Fitting a nanobody to an Hsp20/alpha crystallin family protein

How does a binder hold on to a surface that offers so little to grab? This site on an Hsp20/alpha crystallin family protein from Rhodobacterales consists largely of glycine, alanine and serine in strands and loops, with a few larger residues among them. It has no strongly charged side chains, leaving backbone, hydroxyl groups and modest nonpolar patches to work with.

The target sequence is: MKDEAELCRDWVEIHEESGGDVMVFRPSSDILPPSRRVRRRLELASSGAATGKAAGPNDAPVAESAGSWSREGRTLHVALPGWSGDYDISELTDDRLVLKKR

The starting binder, a 126-residue nanobody, is: EVQLVESGGGLVQPGGSLRLSCAASGRTDSLHMMAWFRQAPGQEREFVAGILWFGGQTLYADSVRGRFTNSRDNSKNTLYLQMNSLRAEDTAVYYCAAAKKPVILSNIKSSDFDYWGQGTLVTVSS

Modelled complex:
């Protein structure tokens, strides 16, 4: 299993690489490709808290929201508006997170 | 199963203090969050304070922030609620609750919680 510290970051969605049930993220500290629209963010804190910006009805940004998360093996459980669900962690490295929504 | 038993309720004057305890037993290793709710007569249960069980982050309803403090004793599987500067509107039956799965923190509802204690009465009376 990857270190808990690698998962507990401020993740920025790379919508160019995402599709279907698969979401691709890189840390907010990375130099990110230019984007014409606000990228969605998912911050996972070691406290169990989660913070996010989900796209609005027309891909407009929404206000930040507060929720929580837990991990059971390779499964990530998230309760957060716009993000709620169970996910498989397909890939987790120090600069990349790939989630597949169940 | 998880069992929750509250204690520490009683009669107190406005401005006074009480400390509530919630002893958790059973399969507590699977809990995500513990919380206090309260219910006054004729009203729905309302969220008071919570703690993310393994990470320790605390949360408070606006009406109690600054006056109430959640804490826990991991060695005893016990959640505490220190209630200071009590007011008449704090009069209620206080319930301990536990959730197995993550909860949306910006909108905490009683339906998010799987296990409930029997309640302990707090009366604040001048």
């Amino acid at each position: 299993m990857k270190d808990e510290a690698e998962l507990c970051r401020d993740w920025v969605e790379i919508h160019e690489e995402s599709g279907g049930d698969v979401m691709v993220f890189r840390p907010s500290s990375d130099i990110l490709p230019p984007s014409r629209r606000v990228r969605r963010r998912l911050e996972l804190a070691s406290s169990g808290a989660a913070t996010g910006k989900a796209a609005g009805p027309n891909d407009a940004p929404v206000a930040e929201s507060a929720g929580s998360w837990s991990r059971e093996g390779r499964t990530l459980h998230v309760a957060l508006p716009g993000w709620s669900g169970d996910y498989d962690i397909s890939e987790l490295t120090d600069d990349r997170l790939v989630l597949k929504k169940r | 199963e998880v069992q929750l038993v509250e204690s520490g309720g009683g009669l107190v004057q406005p401005g006074g203090s009480l400390r509530l305890s919630c002893a958790a037993s059973g399969r507590t290793d699977s809990l995500h969050m513990m919380a206090w709710f309260r219910q006054a007569p004729g009203q729905e249960r309302e969220f008071v304070a919570g703690i993310l069980w393994f990470g320790g982050q605390t949360l408070y309803a606006d009406s109690v922030r600054g006056r109430f403090t959640n804490s826990r004793d991991n060695s005893k599987n016990t959640l505490y609620l220190q209630m200071n500067s009590l007011r008449a509107e704090d009069t209620a039956v206080y319930y301990c609750a536990a959730a197995k799965k993550p909860v949306i923190l910006s909108n905490i509802k009683s339906s998010d919680f799987d296990y409930w204690g029997q309640g302990t009465l707090v009366t604040v009376s001048s």

Numbering runs sequentially along each chain, with no antibody scheme. Nothing here has been made or tested: all structures and binding outcomes are computed.

At the start, binder H32 in CDR1 hydrogen-bonds to target S68. In CDR2, L52 rests on target G48 and A49, and Q57 hydrogen-bonds to target S47. CDR3 residues 102 to 106 lie along the target's A66 to W69 strand and reach its H77, A79 and P81. Every edit is to the binder, and each trial is compared with the parent sequence, the best design up to that point.

1. Suppose Q57Y and K101R are present: does the nanobody become a poorer binder? No, it is predicted to be a better one. In CDR2, Y57 trades glutamine's hydrogen bond to target S47 for contact with target A49, whose methyl group plausibly suits an aromatic ring. Binder I104 also gains target L80. Position 101 in CDR3 makes no lasting contact as lysine or arginine, though an indirect contribution remains possible. Both edits enter the parent sequence.

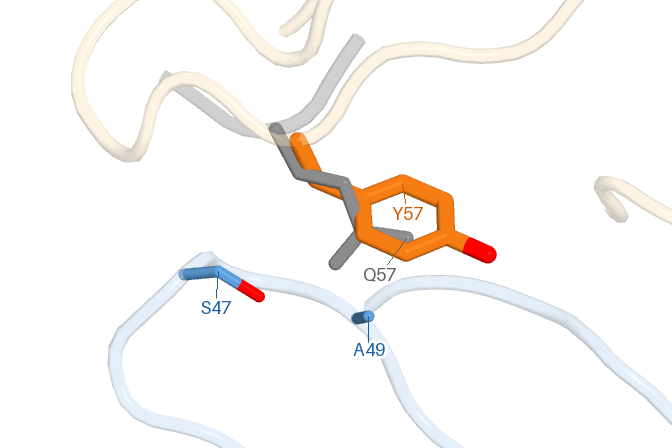
Q57Y beside target S47 and A49, with the old side chain gray, the new one orange and target residues blue. Dashes in these pictures mark polar contacts in a single prediction; the text goes by what most predictions agree on, which may be fewer bonds.

2. If the parent sequence acquires Y57A and P102L, which way does binding move? Downward, the prediction says. A57 gives up target A49 but touches S47 and forms a backbone hydrogen bond with it. L102 loses target S70 and adds V78 and A79, while binder H32 and L105 lose their packing against target S68. The new contacts may not repay the loss of tyrosine's ring or proline's rigidity. Neither edit is kept.

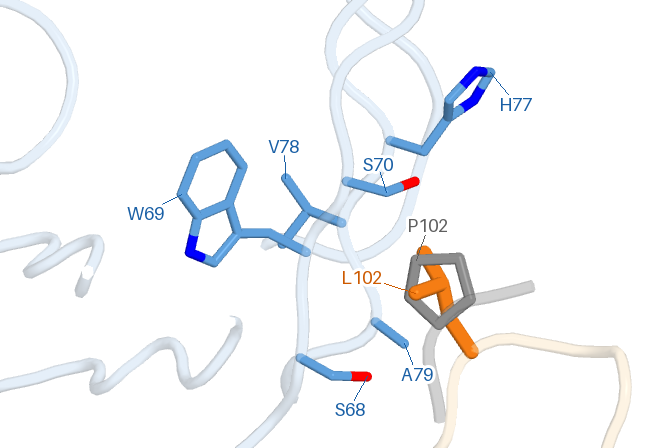
P102L with target S68, W69, S70, H77, V78 and A79.

3. Does the variant with G55L and V103A enhance binding? No, predicted binding falls sharply, and the model cannot place the binder reliably. In the parent sequence, G55 grazes target S46 and S47, while V103 pairs its backbone with target S68. Alanine has the same backbone groups but favors an extended strand less than valine does. That could matter, as could leucine crowding CDR2.

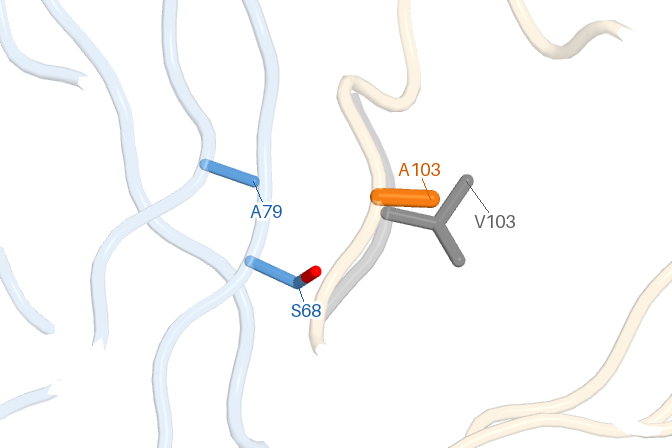
V103A near target S68 and A79.

4. What do Y57R and L105A do to affinity for the target? They lower predicted affinity greatly, leaving no dependable docking position. Binder L105 normally covers target A66, G67 and S68 and shares a backbone hydrogen bond with A66. Alanine would leave much of that patch uncovered, but the simultaneous loss of Y57's ring from target A49 prevents blaming one edit.

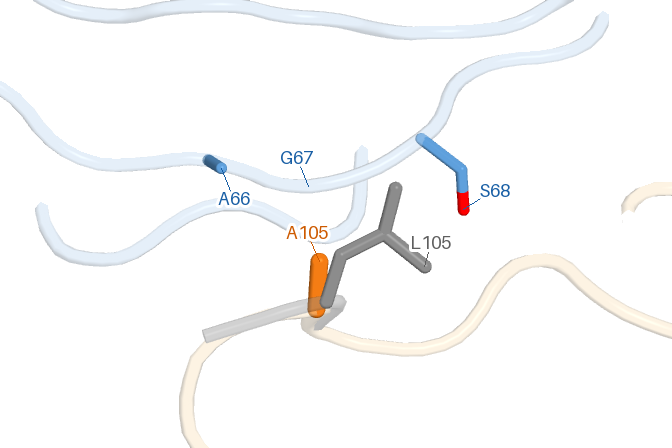
L105A alongside target A66, G67 and S68.

5. Could G56T and Y57R boost binding? No, they are expected to reduce it. Position 56 in CDR2 only brushes target S47, as glycine or threonine. R57 skims target S47 and A49 where tyrosine sat against A49, and a flexible, charged chain seems a poor cover for a methyl group. The complex still forms in the model, hinting that L105A contributed to the collapse in trial 4.

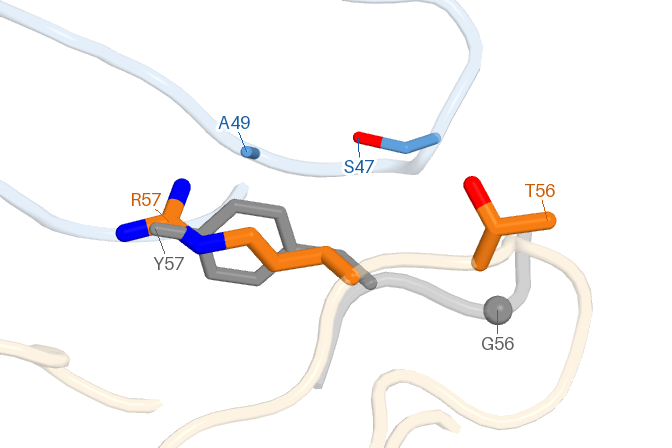
Y57R and G56T near target S47 and A49.

6. Would G56L with P102S make a stronger or a weaker candidate? A much weaker one in the prediction, with no settled binding arrangement. Binder P102 had fitted against target S68, W69, S70 and H77, whereas G56 hardly reached target S47. Serine offers less nonpolar surface than proline, and both edits remove residues with special backbone geometry, so either loop could lose its shape.

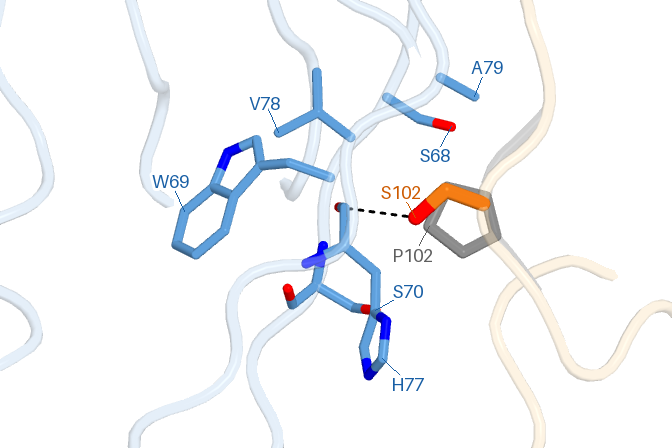
P102S with target S68, W69, S70, H77, V78 and A79.

7. Suppose the binder carries V103I and I104W: is it a poorer binder? Yes, it is predicted to be far poorer, and its position becomes uncertain. V103I adds one carbon at the residue that pairs with target S68. I104W puts a large double ring where isoleucine meets target A79, L80 and P81. Crowding is a reasonable guess, though neither edit is tested alone.

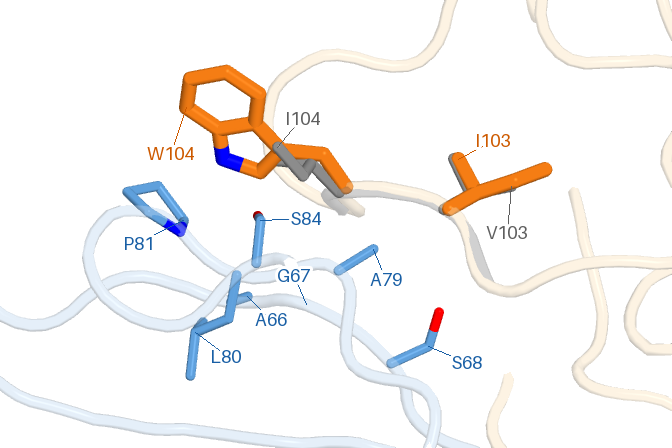
I104W and V103I with target A66, G67, S68, A79, L80, P81 and S84.

8. With I104Y and L105H in the parent sequence, where does binding go? Steeply downward, according to the model, which finds no convincing complex. Two neighboring aliphatic side chains, one on target A79 to P81 and one on target A66 to S68, become flat rings with polar groups. These may fit poorly on both patches or disturb the backbone bond between binder residue 105 and target A66.

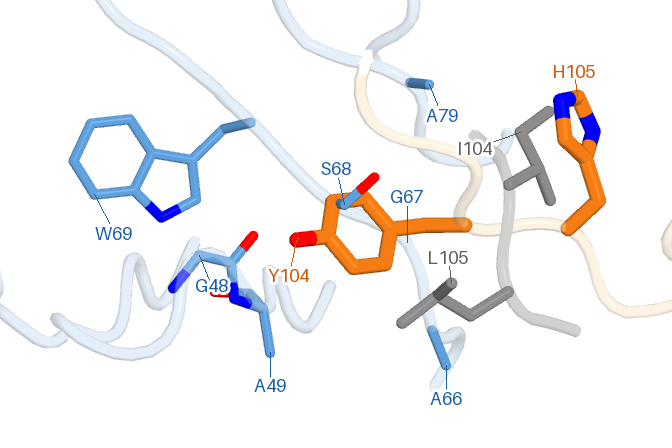
I104Y and L105H laid onto the earlier design's pose, with target G48, A49, A66, G67, S68, W69 and A79.

9. Do G55S and S106D enhance binding? Yes, predicted binding improves. Where glycine scarcely touched the target, S55 nestles against target S47 and hydrogen-bonds to its backbone. In CDR3, D106 preserves serine's hydrogen bonds to target A66 and adds packing against S65 and A66, although binder L52 loses a contact with target S68. Short polar side chains seem suited to these backbone sites, and either edit could account for the gain. Both join the parent sequence.

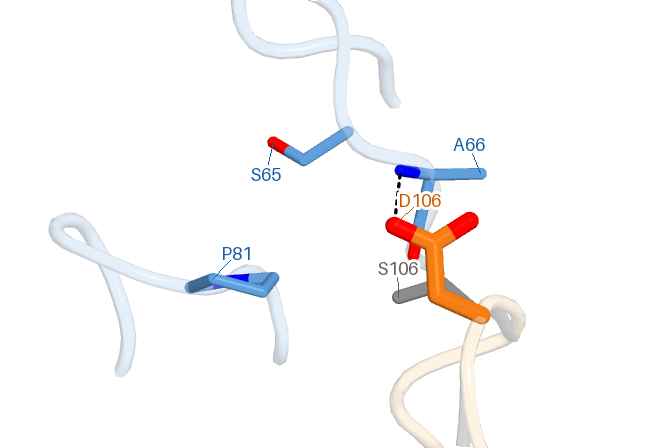
S106D beside target S65, A66 and P81.

10. What effect do S55D and Y57R have on affinity? They lower it substantially in the prediction. D55 still touches target S47 but loses the backbone hydrogen bond, perhaps because aspartate cannot donate one as serine can. R57 only grazes target A49, where tyrosine now covered both S47 and A49, and binder L52 slips off target G48. The contacts of CDR2 thin out at three positions.

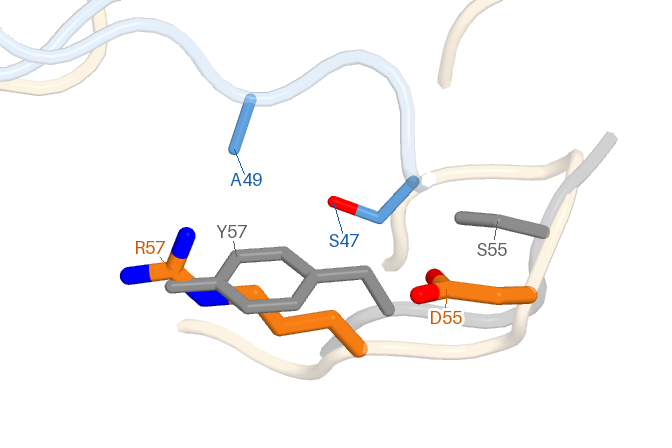
S55D and Y57R near target S47 and A49.

11. Could P102V and I104Y strengthen binding? No, modelled binding weakens. V102 retains proline's contacts and adds target S70 and V78. Y104 keeps target A79, L80 and P81 and gains a hydrogen bond to S84. These richer contacts do not explain the decline. Tyrosine can evidently be accommodated at 104, however, which shifts suspicion in trial 8 toward L105H.

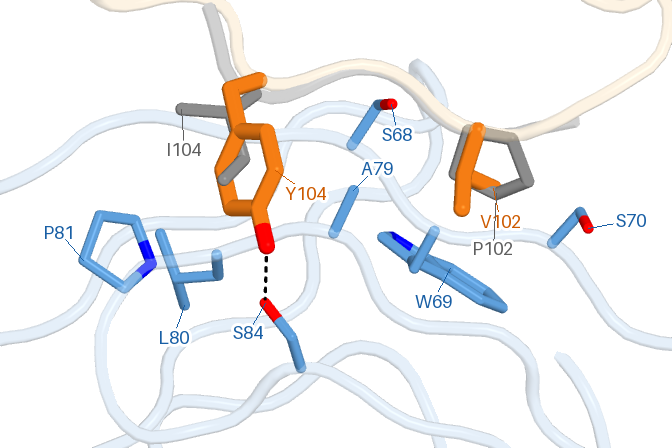
P102V and I104Y with target S68, W69, S70, A79, L80, P81 and S84.

12. Would Y57F with P102K be a stronger or a weaker candidate? Far weaker, the model suggests, with no trustworthy placement. Y57F removes only a hydroxyl from the ring lying on target S47 and A49. P102K puts a long, charged chain where a compact ring met target S68, W69, H77 and A79. Lysine is the likelier culprit on chemical grounds, although the pair cannot be separated.

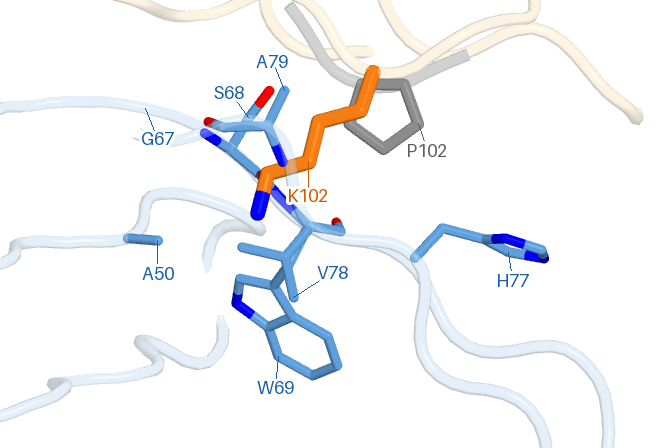
P102K laid onto the earlier design's pose, with target A50, G67, S68, W69, H77, V78 and A79.

13. Suppose Y57L and D106T are introduced: does binding suffer? Yes, it is predicted to. L57 touches target S47 but misses A49, and binder L52 loses A49 too, so being nonpolar may not be enough at 57. T106 keeps its contacts with target S65 and A66 and the backbone pairing, but lacks aspartate's additional hydrogen bond to A66.

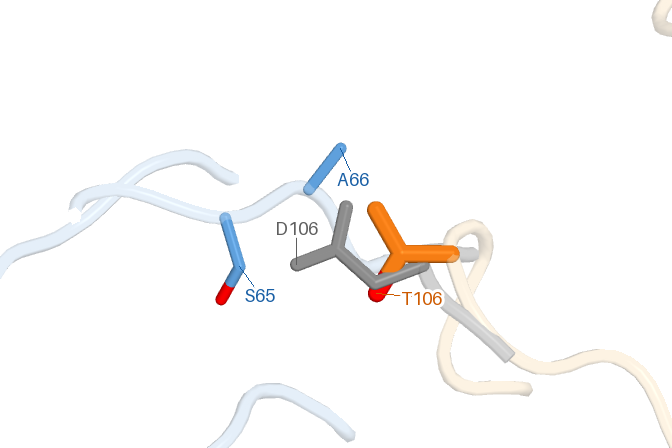
D106T beside target S65 and A66.

14. If the parent sequence takes on L52V and D106E, which way does binding shift? Down, in the computed result. The shorter V52 leaves target G48 and A49 and just brushes S47, while binder F54 comes into contact with target S47 and G48. The longer E106 retains both hydrogen bonds to target A66 but packs only against S65, and binder P102 loses target A79. Side-chain length appears to matter even within a chemical class.

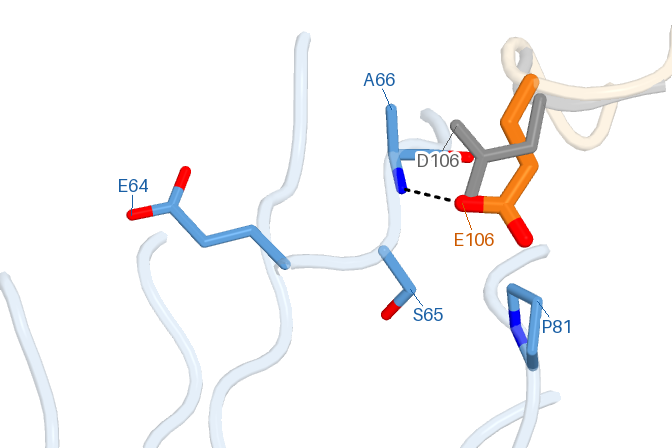
D106E with target E64, S65, A66 and P81.

15. Does combining Y57R and L105Y enhance binding? No, expected binding drops heavily, and the model cannot settle on a complex. The edits remove tyrosine from target S47 and A49 and replace the leucine over target A66 to S68 with a bulky ring. R57 permits a defined complex in trials 5 and 10, so the change at 105 probably adds to the damage.

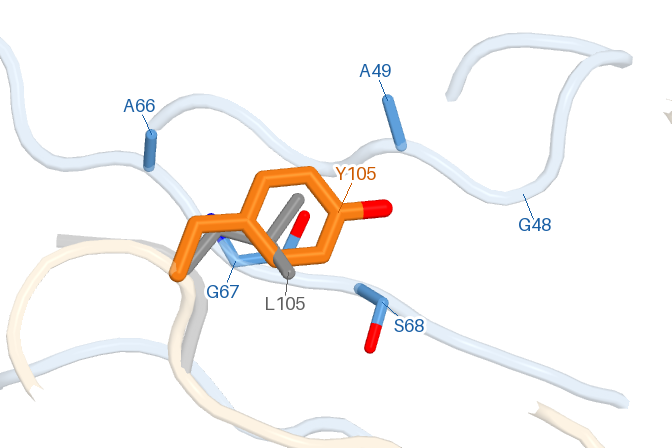
L105Y with target G48, A49, A66, G67 and S68.

16. What do P102Y and L105V do to affinity? They cut predicted affinity severely, and no reliable binding geometry emerges. Tyrosine may be too large for proline's place against target W69, H77 and A79. Valine is shorter than leucine and branches closer to the backbone, so it may cover target A66 to S68 poorly. Either mismatch could unseat CDR3.

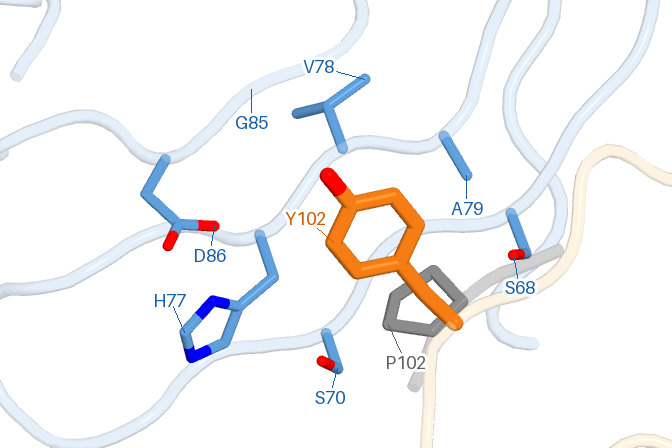
P102Y with target S68, S70, H77, V78, A79, G85 and D86.

17. Could S55N and D106S boost binding? No, the prediction is a large loss, with the binder's placement in doubt. The edits alter the hydrogen bond partner of target S47 and remove the aspartate beside target S65 and A66. Earlier parent sequences dock with S106, so the reversion alone seems an unlikely cause. Asparagine may fit badly at 55, alone or in this combination.

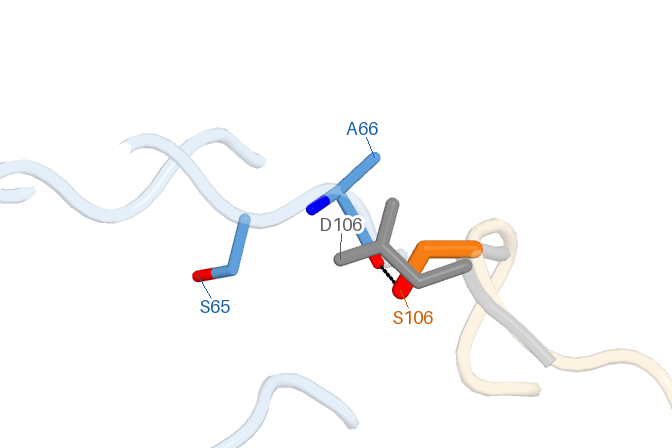
D106S beside target S65 and A66.

18. Would H32S with S55T make a stronger or a weaker candidate? A weaker one, as modelled. T55 preserves both the contact with target S47 and the hydrogen bond to its backbone. S32 loses histidine's hydrogen bond and packing at target S68, presumably for lack of reach. Binder L52 gains target S68, but P102 loses target A79. The contacts point toward H32S without clearing S55T.

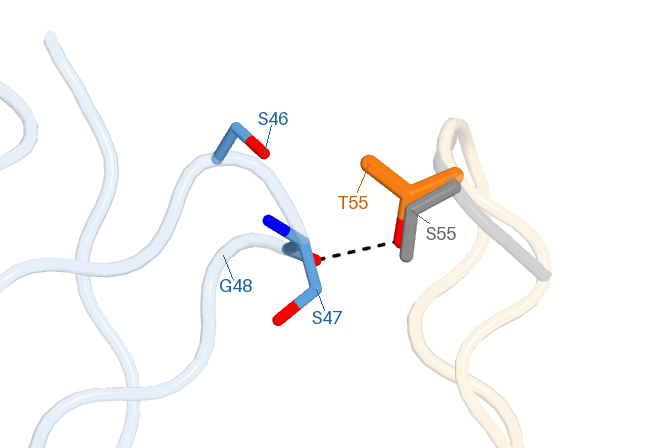
S55T with target S46, S47 and G48.

The best design overall comes from trial 9 and carries G55S, Q57Y, K101R and S106D. It is predicted to bind better than the start, and its interface is modelled with confidence.

Its sequence is: EVQLVESGGGLVQPGGSLRLSCAASGRTDSLHMMAWFRQAPGQEREFVAGILWFSGYTLYADSVRGRFTNSRDNSKNTLYLQMNSLRAEDTAVYYCAAAKRPVILDNIKSSDFDYWGQGTLVTVSS

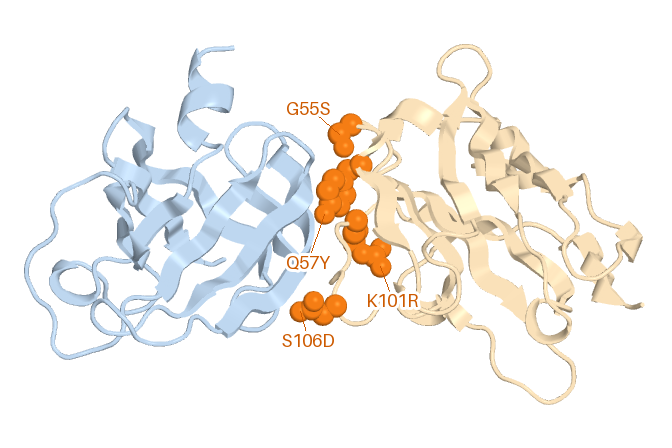
The whole final complex, with the target pale blue, the binder pale orange and side chains that differ from the start as orange spheres.

So what does this target want? The predictions favor a CDR3 that pairs its backbone with target S68 and A66, through binder V103, L105 and D106. They favor compact proline at 102 against target W69, H77 and A79, isoleucine at 104 against A79 to P81, and leucine at 105 over A66 to S68. At 106, short, polar aspartate combines hydrogen bonding with packing.

Around that core, they favor histidine at binder position 32 to reach target S68, leucine at 52 for G48 and A49, a small hydroxyl at 55 for the S47 backbone, and tyrosine at 57 across S47 and A49. R101 comes along with no demonstrated role.

The predictions argue against replacing L105 or V103, since every such variant loses its defined placement. They also disfavor serine, lysine or tyrosine at 102, arginine at 57, and leucine, asparagine or aspartate at 55. Because edits come in pairs, these preferences are inferences, but they suggest that on this surface a close fit and preserved backbone pairing count for more than extra contacts.